The target is 2-amino-4-hydroxy-6-hydroxymethyldihydropteridine pyrophosphokinase.

Target sequence: MAAKVSAFIGIGANLGDARVQVEQALAALARLPQSRLTAQSRLFRTAPVDAGGDDFINAVARIETELPAPALLEQLQALELAAGRERPFRNAPRTLDLDLLLYGDQVIDTPALTVPHPRLAQRAFALIPLLQIDPFISIPGHGAAHQFVPRVADQAITKL

Starting minibinder: EDIIEKFFKLERKYIEGDFDDDDREEALDLFDEIIDAFSEGEIDPDFADRAKEANELYKQRRR

Folding the sequences together gives this model.
């Protein structure tokens, strides 16, 4: 019998109707096989890392899943590809990023997958929404996630 | 009592295993209020000091 694991998914979109893209991603995550959406953060607007890009809409979802981490990653990648196929014109930008932030208390370090996500503690757009749904969560190998909030204080983030 | 102080008192309950569903709902509400301050562009320096204190208490725990 497969164990159930709480996994945390970072969601971002910055092109087209980014709110709709994030909301559709949340709905798709709720329909993943052997999985259930158990929490979602509010939506946040954040500045792009690269100059000249549009603002991102970000959120974090918690799912309870029986999928192993590699299988979950494949599902996330399929959702990203499906969103990319909605390109209404040539060079239409890709609009959806899905990141596996945490997978239970596991530390995974393979060429295909790094968990905890290596930038989780460094990016407000992932850390703040994560803490909104689980404020006392630990990052395996690093301690309580909330201790990293001061380190991202210079990153603009607005709760919607 | 300020919201940051209340938040970290609940974290102590969480660490000690004395943390029920009502405590969880309160912690979520308090952090949401803390985020509102962050969303206005600044992290309260007292948050960092309190996080450091909480982590030290956790490390001092014996069990």
């Amino acid at each position: 019998m497969a164990a159930k694991v709480s996994a945390f998914i970072g969601i971002g979109a910055n092109l087209g109707d980014a709110r709709v893209q994030v909301e559709q991603a949340l709905a798709a995550l709720a329909r993943l096989p052997q999985s259930r959406l158990t929490a979602q953060s509010r939506l946040f607007r954040t500045a792009p890392v690269d100059a000249g890009g549009d603002d991102f809409i970000n959120a974090v979802a918690r799912i309870e899943t029986e999928l192993p981490a590699p299988a979950l990653l494949e599902q996330l990648q399929a959702l990203e590809l499906a969103a990319g196929r909605e390109r209404p014109f040539r060079n239409a930008p890709r609009t959806l990023d899905l990141d596996l932030l945490l997978y239970g208390d596991q530390v995974i370090d393979t060429p295909a997958l790094t968990v905890p996500h290596p930038r989780l503690a460094q990016r407000a757009f992932a850390l703040i929404p994560l803490l909104q749904i689980d404020p006392f969560i630990s990052i395996p190998g690093h301690g309580a996630a909330h201790q990293f909030v001061p380190r991202v204080a210079d990153q603009a983030i607005t709760k919607l | 009592e300020d919201i940051i102080e209340k938040f970290f008192k609940l974290e102590r309950k969480y660490i000690e295993g004395d943390f029920d569903d009502d405590d969880r709902e309160e912690a979520l509400d308090l952090f949401d209020e803390i985020i509102d301050a962050f969303s206005e562009g600044e992290i309260d320096p007292d948050f960092a000091d309190r996080a450091k204190e909480a982590n030290e208490l956790y490390k001092q725990r014996r069990r």

All structures and outcomes here are computed predictions, with no binding measurements behind them.

## Step 1: E11L

The binder's Glu11, in helix 1, lies against the target's Phe136 and His146 and hydrogen-bonds to the histidine. What does E11L do?

The variant scores below the starting design, which remains the template for the next substitution. Leu11 touches both target rings but cannot form the hydrogen bond. A bulky, purely nonpolar side chain may be a poor match for this partly polar spot.

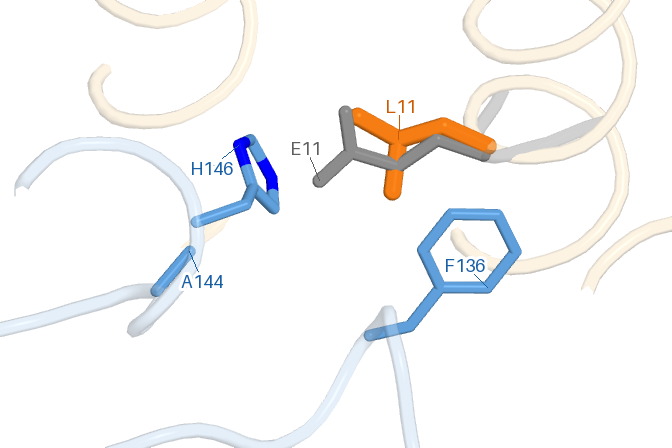
E11L, with the old side chain in gray, the new one in orange and the target's Phe136, Ala144 and His146 in blue. Dashes in these pictures mark polar contacts in a single prediction; a bond that most other predictions lack is treated as absent in the text.

## Step 2: E11A and F19I

Like Glu11, the binder's loop residue Phe19 rests on the target's Phe136. How do E11A and F19I fare together?

They rank about level with the template and are not kept. Both new residues touch Phe136. Position 11 loses the target's His146, while the binder's Asn55 gains a hydrogen bond to the target's Ala144 backbone. The glutamate's hydrogen bond seems dispensable, although the other changes could be masking its loss.

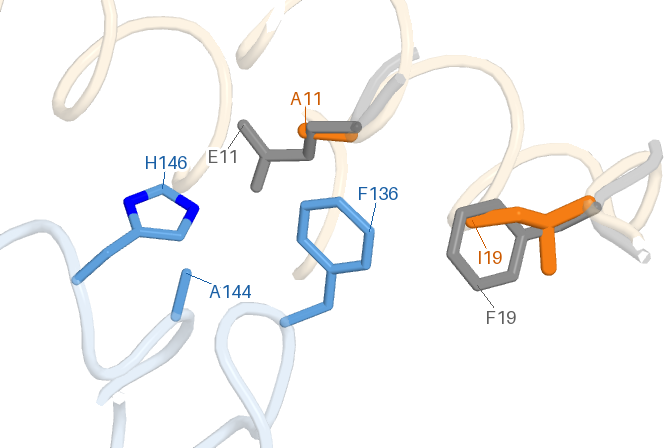
E11A and F19I beside the target's Phe136, Ala144 and His146.

## Step 3: F8Y and I43L

The binder's Phe8, in helix 1, touches the target's His146, and its loop residue Ile43 touches the target's Val149 and Ala153. What follows from combining F8Y with I43L?

The pair is computed to be unfavorable. Tyr8 still meets His146, whereas Leu43 shifts to the target's Pro150. Either the added hydroxyl or the altered loop packing could be responsible, and this step cannot separate them.

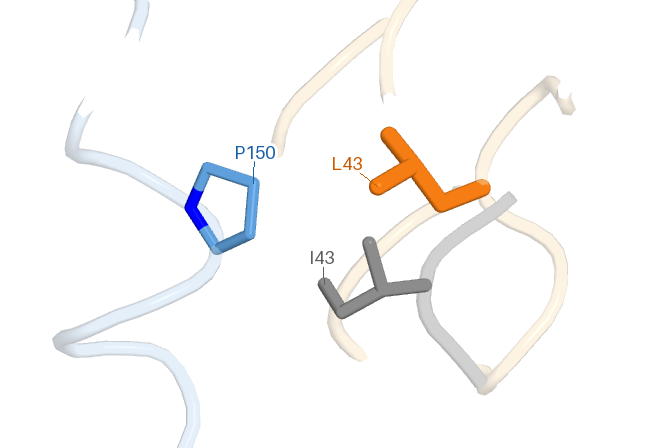
I43L near the target's Pro150, with the old binder laid onto the new pose.

## Step 4: F47N

In helix 3, the binder's Phe47 sits against the target's His146, Val149 and Pro150. How does the complex respond to F47N?

This substitution is predicted to destabilize it. The variant cannot be placed reliably on the target, so its contacts are unknown. A small polar amide probably cannot replace an aromatic ring on this largely nonpolar patch.

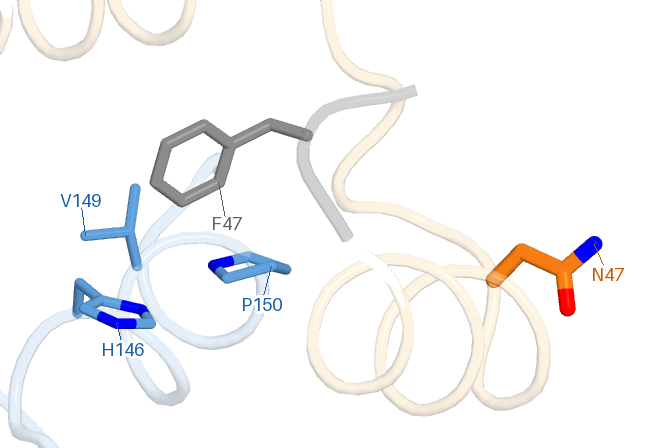
F47N laid onto the earlier design's pose, with the target's His146, Val149 and Pro150.

## Step 5: I35Q

The binder's Ile35, in helix 2, contacts the target's Ile128, Gln132 and Lys159. What happens when I35Q makes it polar?

The ranking hardly moves, and the template keeps isoleucine. Of those partners, Gln35 retains only Ile128. Elsewhere, binder Phe31 loses target Pro135, and binder Asn55 trades its hydrogen bond with target Gln147 for one with the Ala144 backbone. Glutamine's methylene groups may supply enough nonpolar surface for this site.

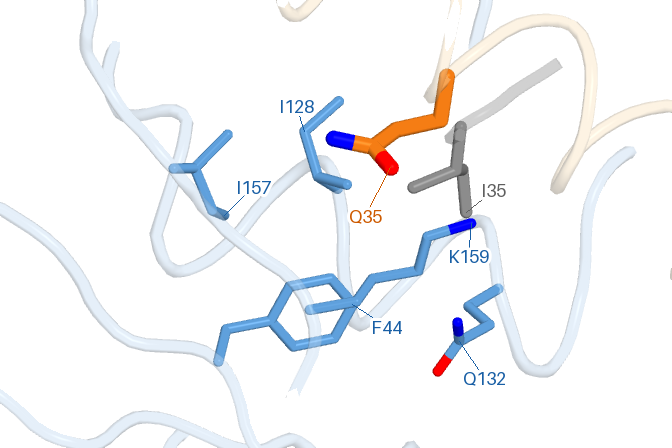
I35Q among the target's Phe44, Ile128, Gln132, Ile157 and Lys159.

## Step 6: A51S

Ala51, in the binder's third helix, only grazes the target's His146 and Gln147. What comes of adding a hydroxyl through A51S?

The variant ranks higher and becomes the template. Ser51 hydrogen-bonds to the backbone of both target residues and to the His146 side chain, and binder Asn55 gains a bond to the target's Ala144 backbone. The likely benefit is that serine reaches nearby polar groups while adding very little bulk.

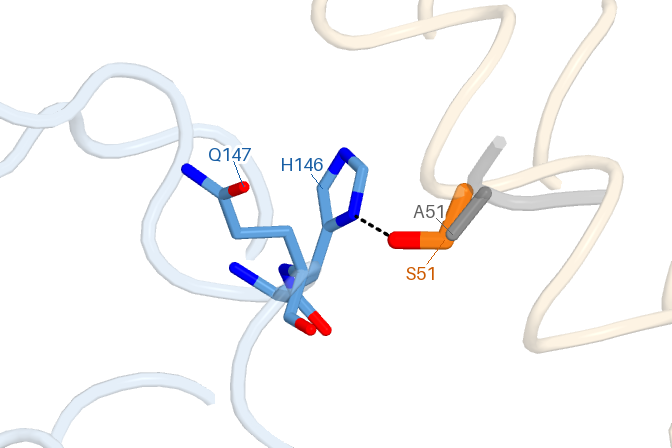
A51S with the target's His146 and Gln147.

## Step 7: E11R

The binder's Glu11 touches the target's Phe136 and hydrogen-bonds to its His146. What is the effect of reversing the charge with E11R?

The design scores below the template. Arg11 keeps both partners and a hydrogen bond to His146. Binder Ile35 gains contact with target Gln132, but binder Asn55 loses its bond to target Ala144. The local contacts do not explain the drop. Since alanine was tolerated alongside F19I and leucine fared poorly, the site may disfavor larger side chains that lack a negative charge.

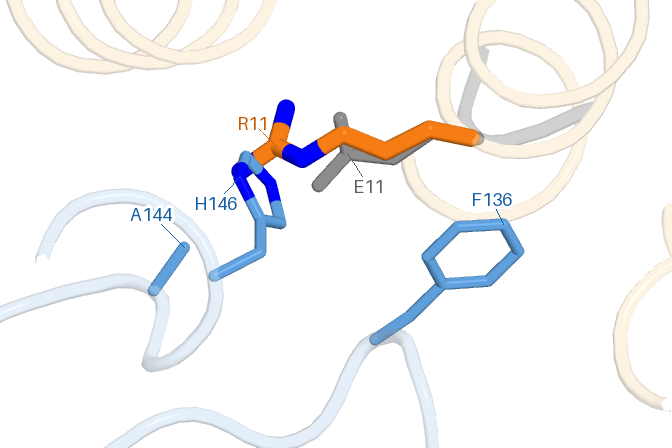
E11R next to the target's Phe136, Ala144 and His146.

## Step 8: D36E and S51K

The binder's Asp36, in helix 2, forms a salt bridge with the target's Lys159, while its Ser51 bonds to the target's His146 and Gln147. Where do D36E and S51K leave the design?

Together they rank lower. Glu36 scarcely reaches Lys159. Lys51 keeps a bond to the Gln147 backbone and lies along the target's Gln147 and Pro150, but gives up the bonds to His146, and several other contacts shift. Both sites may need short side chains to position their polar groups, though neither substitution can be blamed alone.

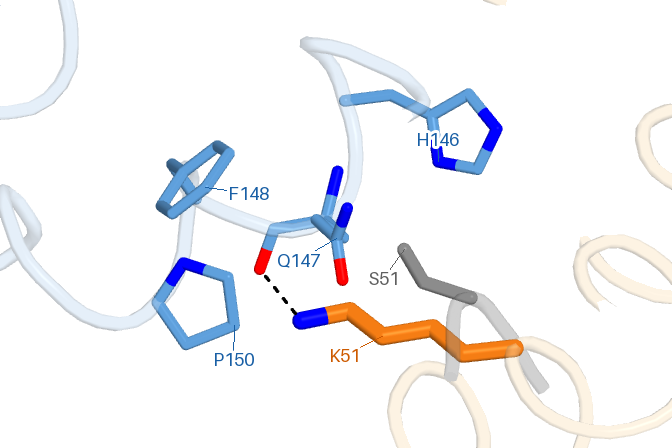
S51K with the target's His146, Gln147, Phe148 and Pro150.

## Step 9: Y14Q

Tyr14, in the binder's first helix, leans on the target's Phe136. Does removing its ring with Y14Q matter?

The substitution is computed to be roughly neutral and is not carried forward. Gln14 still touches Phe136. Several other binder residues surround that ring, which may make an aromatic side chain unnecessary here.

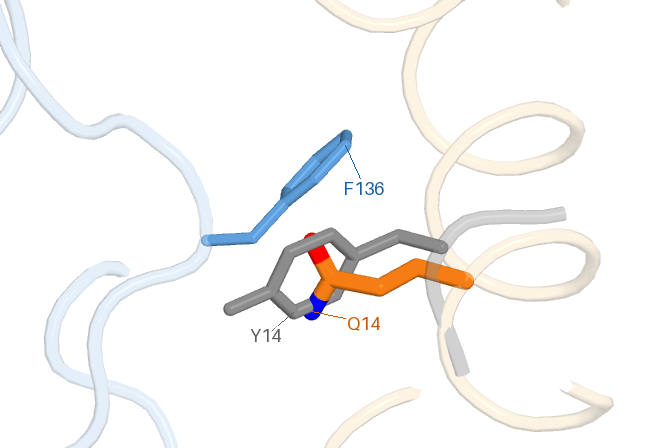
Y14Q beside the target's Phe136.

## Step 10: F47T

In the current template, the binder's Phe47 rests on the target's Val149. How does threonine compare in F47T?

It scores far below the template, and no dependable bound arrangement emerges. With asparagine also unfavorable, the inference is that position 47 needs a large hydrophobic side chain to seat the binder.

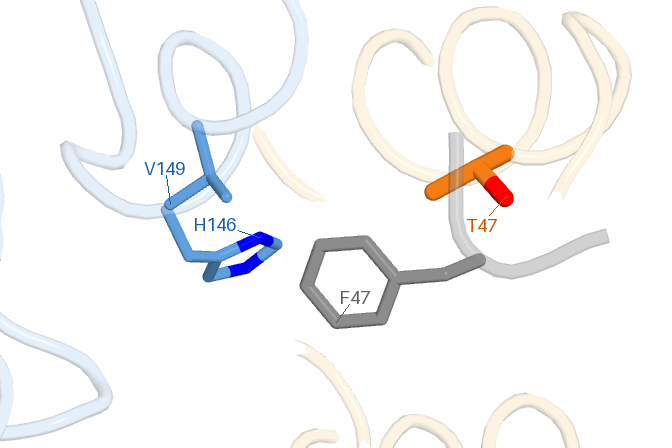
F47T with the target's His146 and Val149.

## Step 11: I35R

The binder's Ile35 now lies against the target's Ile128. What does I35R bring?

It is predicted to destabilize the complex. Arg35 still touches Ile128, but contacts along helix 2 rearrange: binder Arg24 gains a bond to the target's Ile133 backbone, while losses include binder Phe31 on target Pro135 and binder Asp32's bond to target Gln132. Because neutral glutamine was tolerated, arginine's length or its positive charge near the target's Lys159 is a likelier cause than polarity itself.

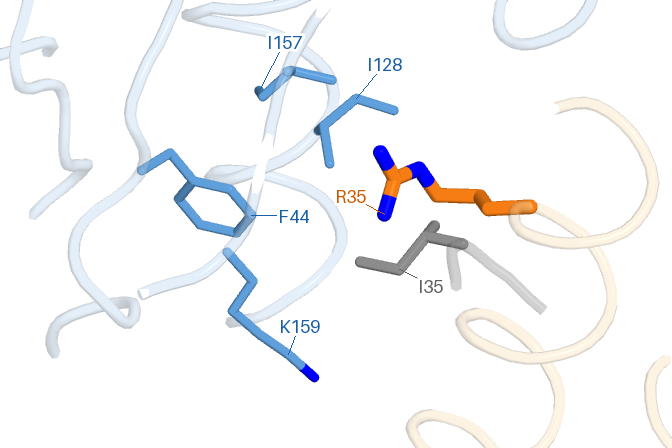
I35R among the target's Phe44, Ile128, Ile157 and Lys159.

## Step 12: F38S

From helix 2, the binder's Phe38 covers the target's Ile128, Val149, Val152, Ala153 and Ile157. What happens when F38S shrinks it?

The variant scores about the same, and the template is unchanged. Ser38 makes no lasting contact with the target, and binder Asp32 stops touching target Lys159. The contacts do not explain why losing so much packing costs so little.

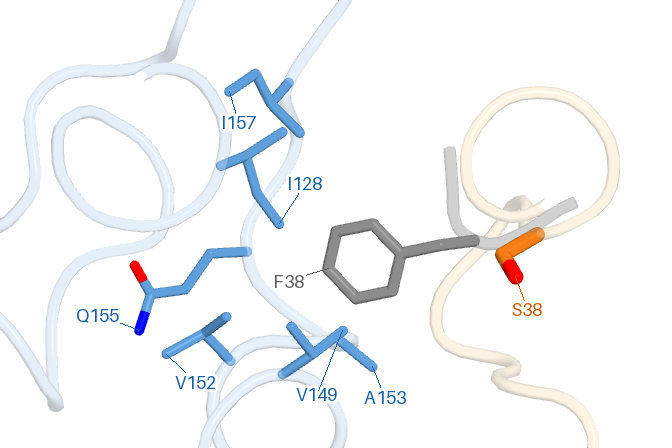
F38S with the target's Ile128, Val149, Val152, Ala153, Gln155 and Ile157.

## Step 13: F31M and N55V

The binder's Phe31, in helix 2, meets the target's Leu131, Pro135 and Val149. Its Asn55, in helix 3, hydrogen-bonds to the target's Gln147 and Ala144 backbone. How do F31M and N55V perform as a pair?

They score above the template, and both are carried forward. Met31 keeps Leu131 and Pro135, while Val55 touches Gln147 without either hydrogen bond. Binder Phe7 and Ile35 pick up target His146 and Gln132, respectively, and binder Asp32 loses target Lys159. Flexible methionine may let the helices settle better, but this step alone cannot assign the credit.

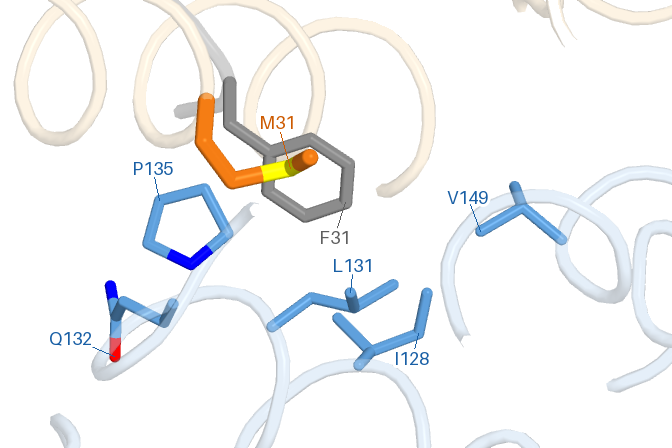
F31M among the target's Ile128, Leu131, Gln132, Pro135 and Val149.

## Step 14: F38W

The binder's Phe38 still spans the target's Ile128, Val149, Val152, Ala153 and Ile157. What does the larger ring of F38W do?

Predicted stability is essentially unchanged, so phenylalanine stays. Trp38 reaches only Ile128 and Val149, and binder Phe7 loses target His146. With serine also tolerated, this position appears fairly insensitive to size.

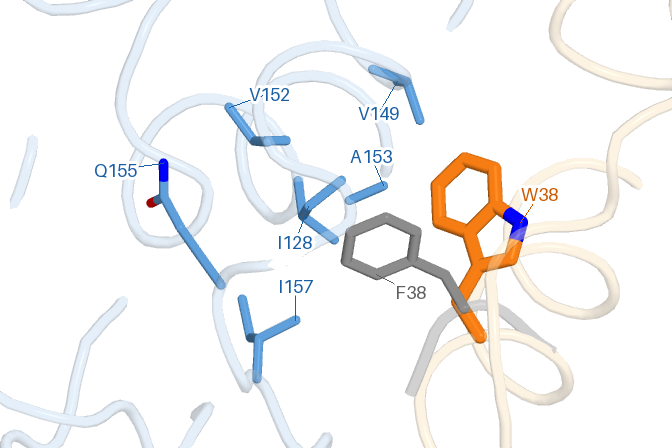
F38W beside the target's Ile128, Val149, Val152, Ala153, Gln155 and Ile157.

## Step 15: V55N

The binder's Val55 rests on the target's Gln147. What happens when V55N restores the original residue?

The two designs rank about equally, and the template retains valine. Asn55 recovers its hydrogen bonds to the target's Gln147 and Ala144 backbone, and binder Ser51 regains one to the target's His146 backbone. These bonds may only repay the cost of taking polar groups out of water. The tie also points to F31M as the main source of the gain in step 13.

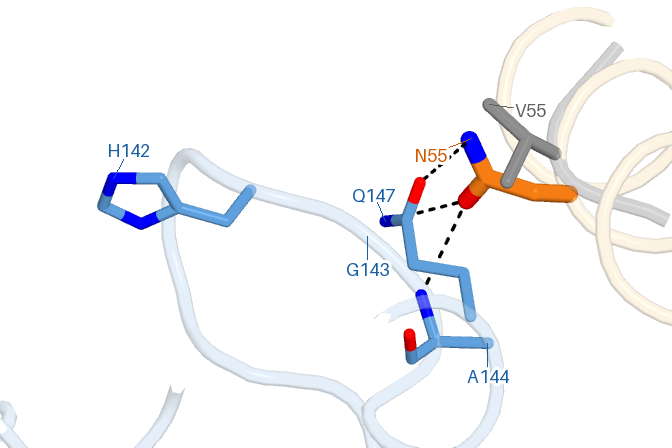
V55N with the target's His142, Gly143, Ala144 and Gln147.

## Step 16: S39I

Ser39, in the binder's second helix, hydrogen-bonds to the backbone of the target's Lys159. How does the nonpolar replacement S39I fare?

It is predicted to stabilize the complex and joins the template. Ile39 lies along the target's Ile157, Thr158 and Lys159, although binder Ile35 loses contact with target Phe44. The broader packing probably outweighs the lost hydrogen bond.

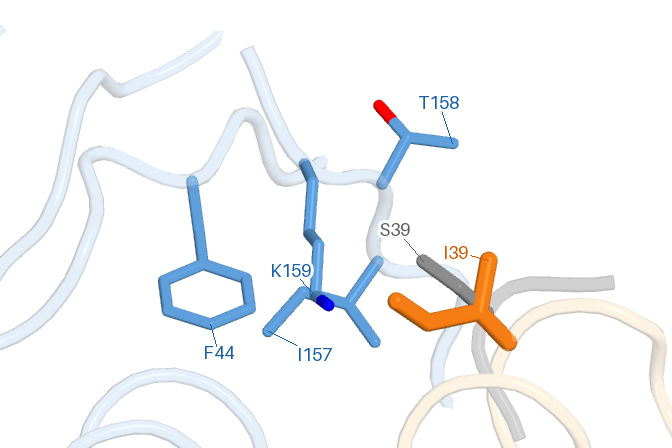
S39I near the target's Phe44, Ile157, Thr158 and Lys159.

## Step 17: I43L

The binder's loop residue Ile43 now touches the target's Pro150 and Ala153. What does I43L do by itself?

It is computed to be favorable and is kept. Leu43 touches only Pro150, so the contacts offer no clear explanation, though leucine's different branching may suit the loop better. This casts suspicion on F8Y in step 3, with the caveat that the template has changed since then.

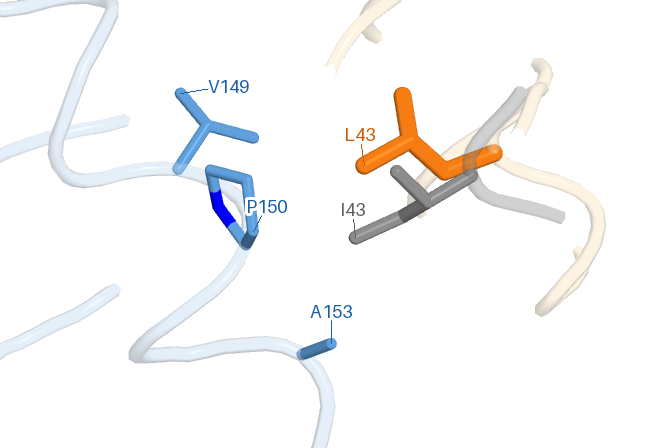
I43L with the target's Val149, Pro150 and Ala153.

## Step 18: A37E

Ala37, in the binder's second helix, has no persistent contact with the target. Does adding a charge through A37E make a difference?

The variant ranks on a par with the template and is not adopted. Glu37 also makes no steady contact, so its charge is probably accommodated by solvent.

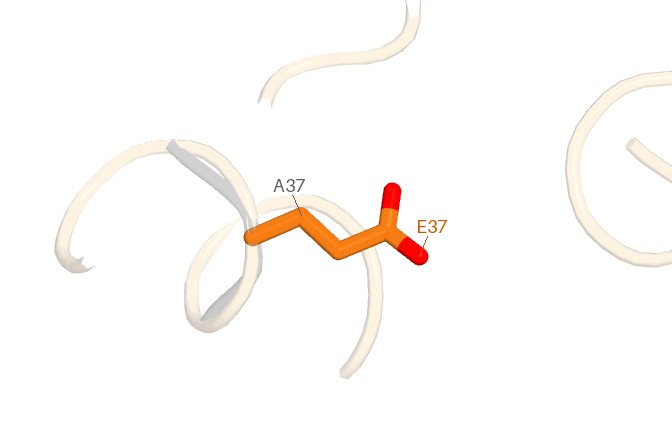
A37E, with no target residue close enough to be drawn.

## The resulting design

The best design overall comes from step 17 and carries F31M, S39I, I43L, A51S and N55V. It ranks far higher than the start, and its interface is predicted with confidence.

Final sequence: EDIIEKFFKLERKYIEGDFDDDDREEALDLMDEIIDAFIEGELDPDFADRSKEAVELYKQRRR

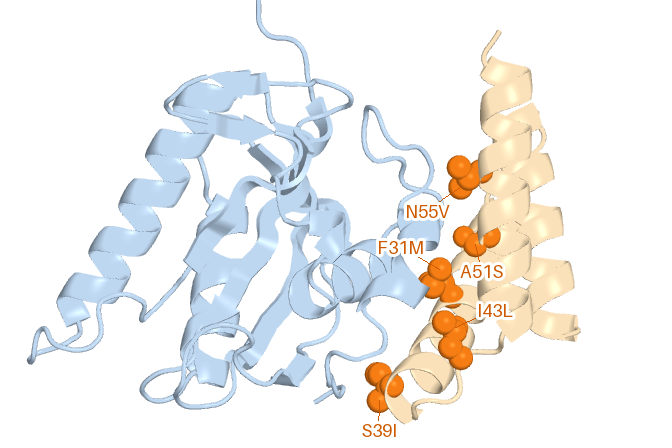
The whole final complex, with the target in pale blue, the binder in pale orange and side chains that differ from the start as orange spheres.

## What this target wants from a binder

The predictions favor a mostly hydrophobic face with a few well-placed polar groups. The clearest need is a large nonpolar residue at binder position 47, where phenylalanine meets the target's His146 and Val149. Isoleucine is favored at 39 against target residues 157 to 159, leucine at 43 against target Pro150, and probably methionine at 31 against target Leu131 and Pro135. Binder positions 7, 10, 11, 14, 19 and 27 surround the target's Phe136, and the ring at either 14 or 19 appears replaceable.

Among polar residues, the predictions favor a small hydrogen-bonding serine at 51, facing the target's His146 and Gln147. Binder Asp36 seems worth keeping for its salt bridge to target Lys159, though it is never changed alone. Positions 37, 38 and 55 tolerate the alternatives tried.

The predictions argue against small polar residues at 47, leucine or arginine at 11, arginine at 35, the combination of D36E with S51K and, more tentatively, tyrosine at 8.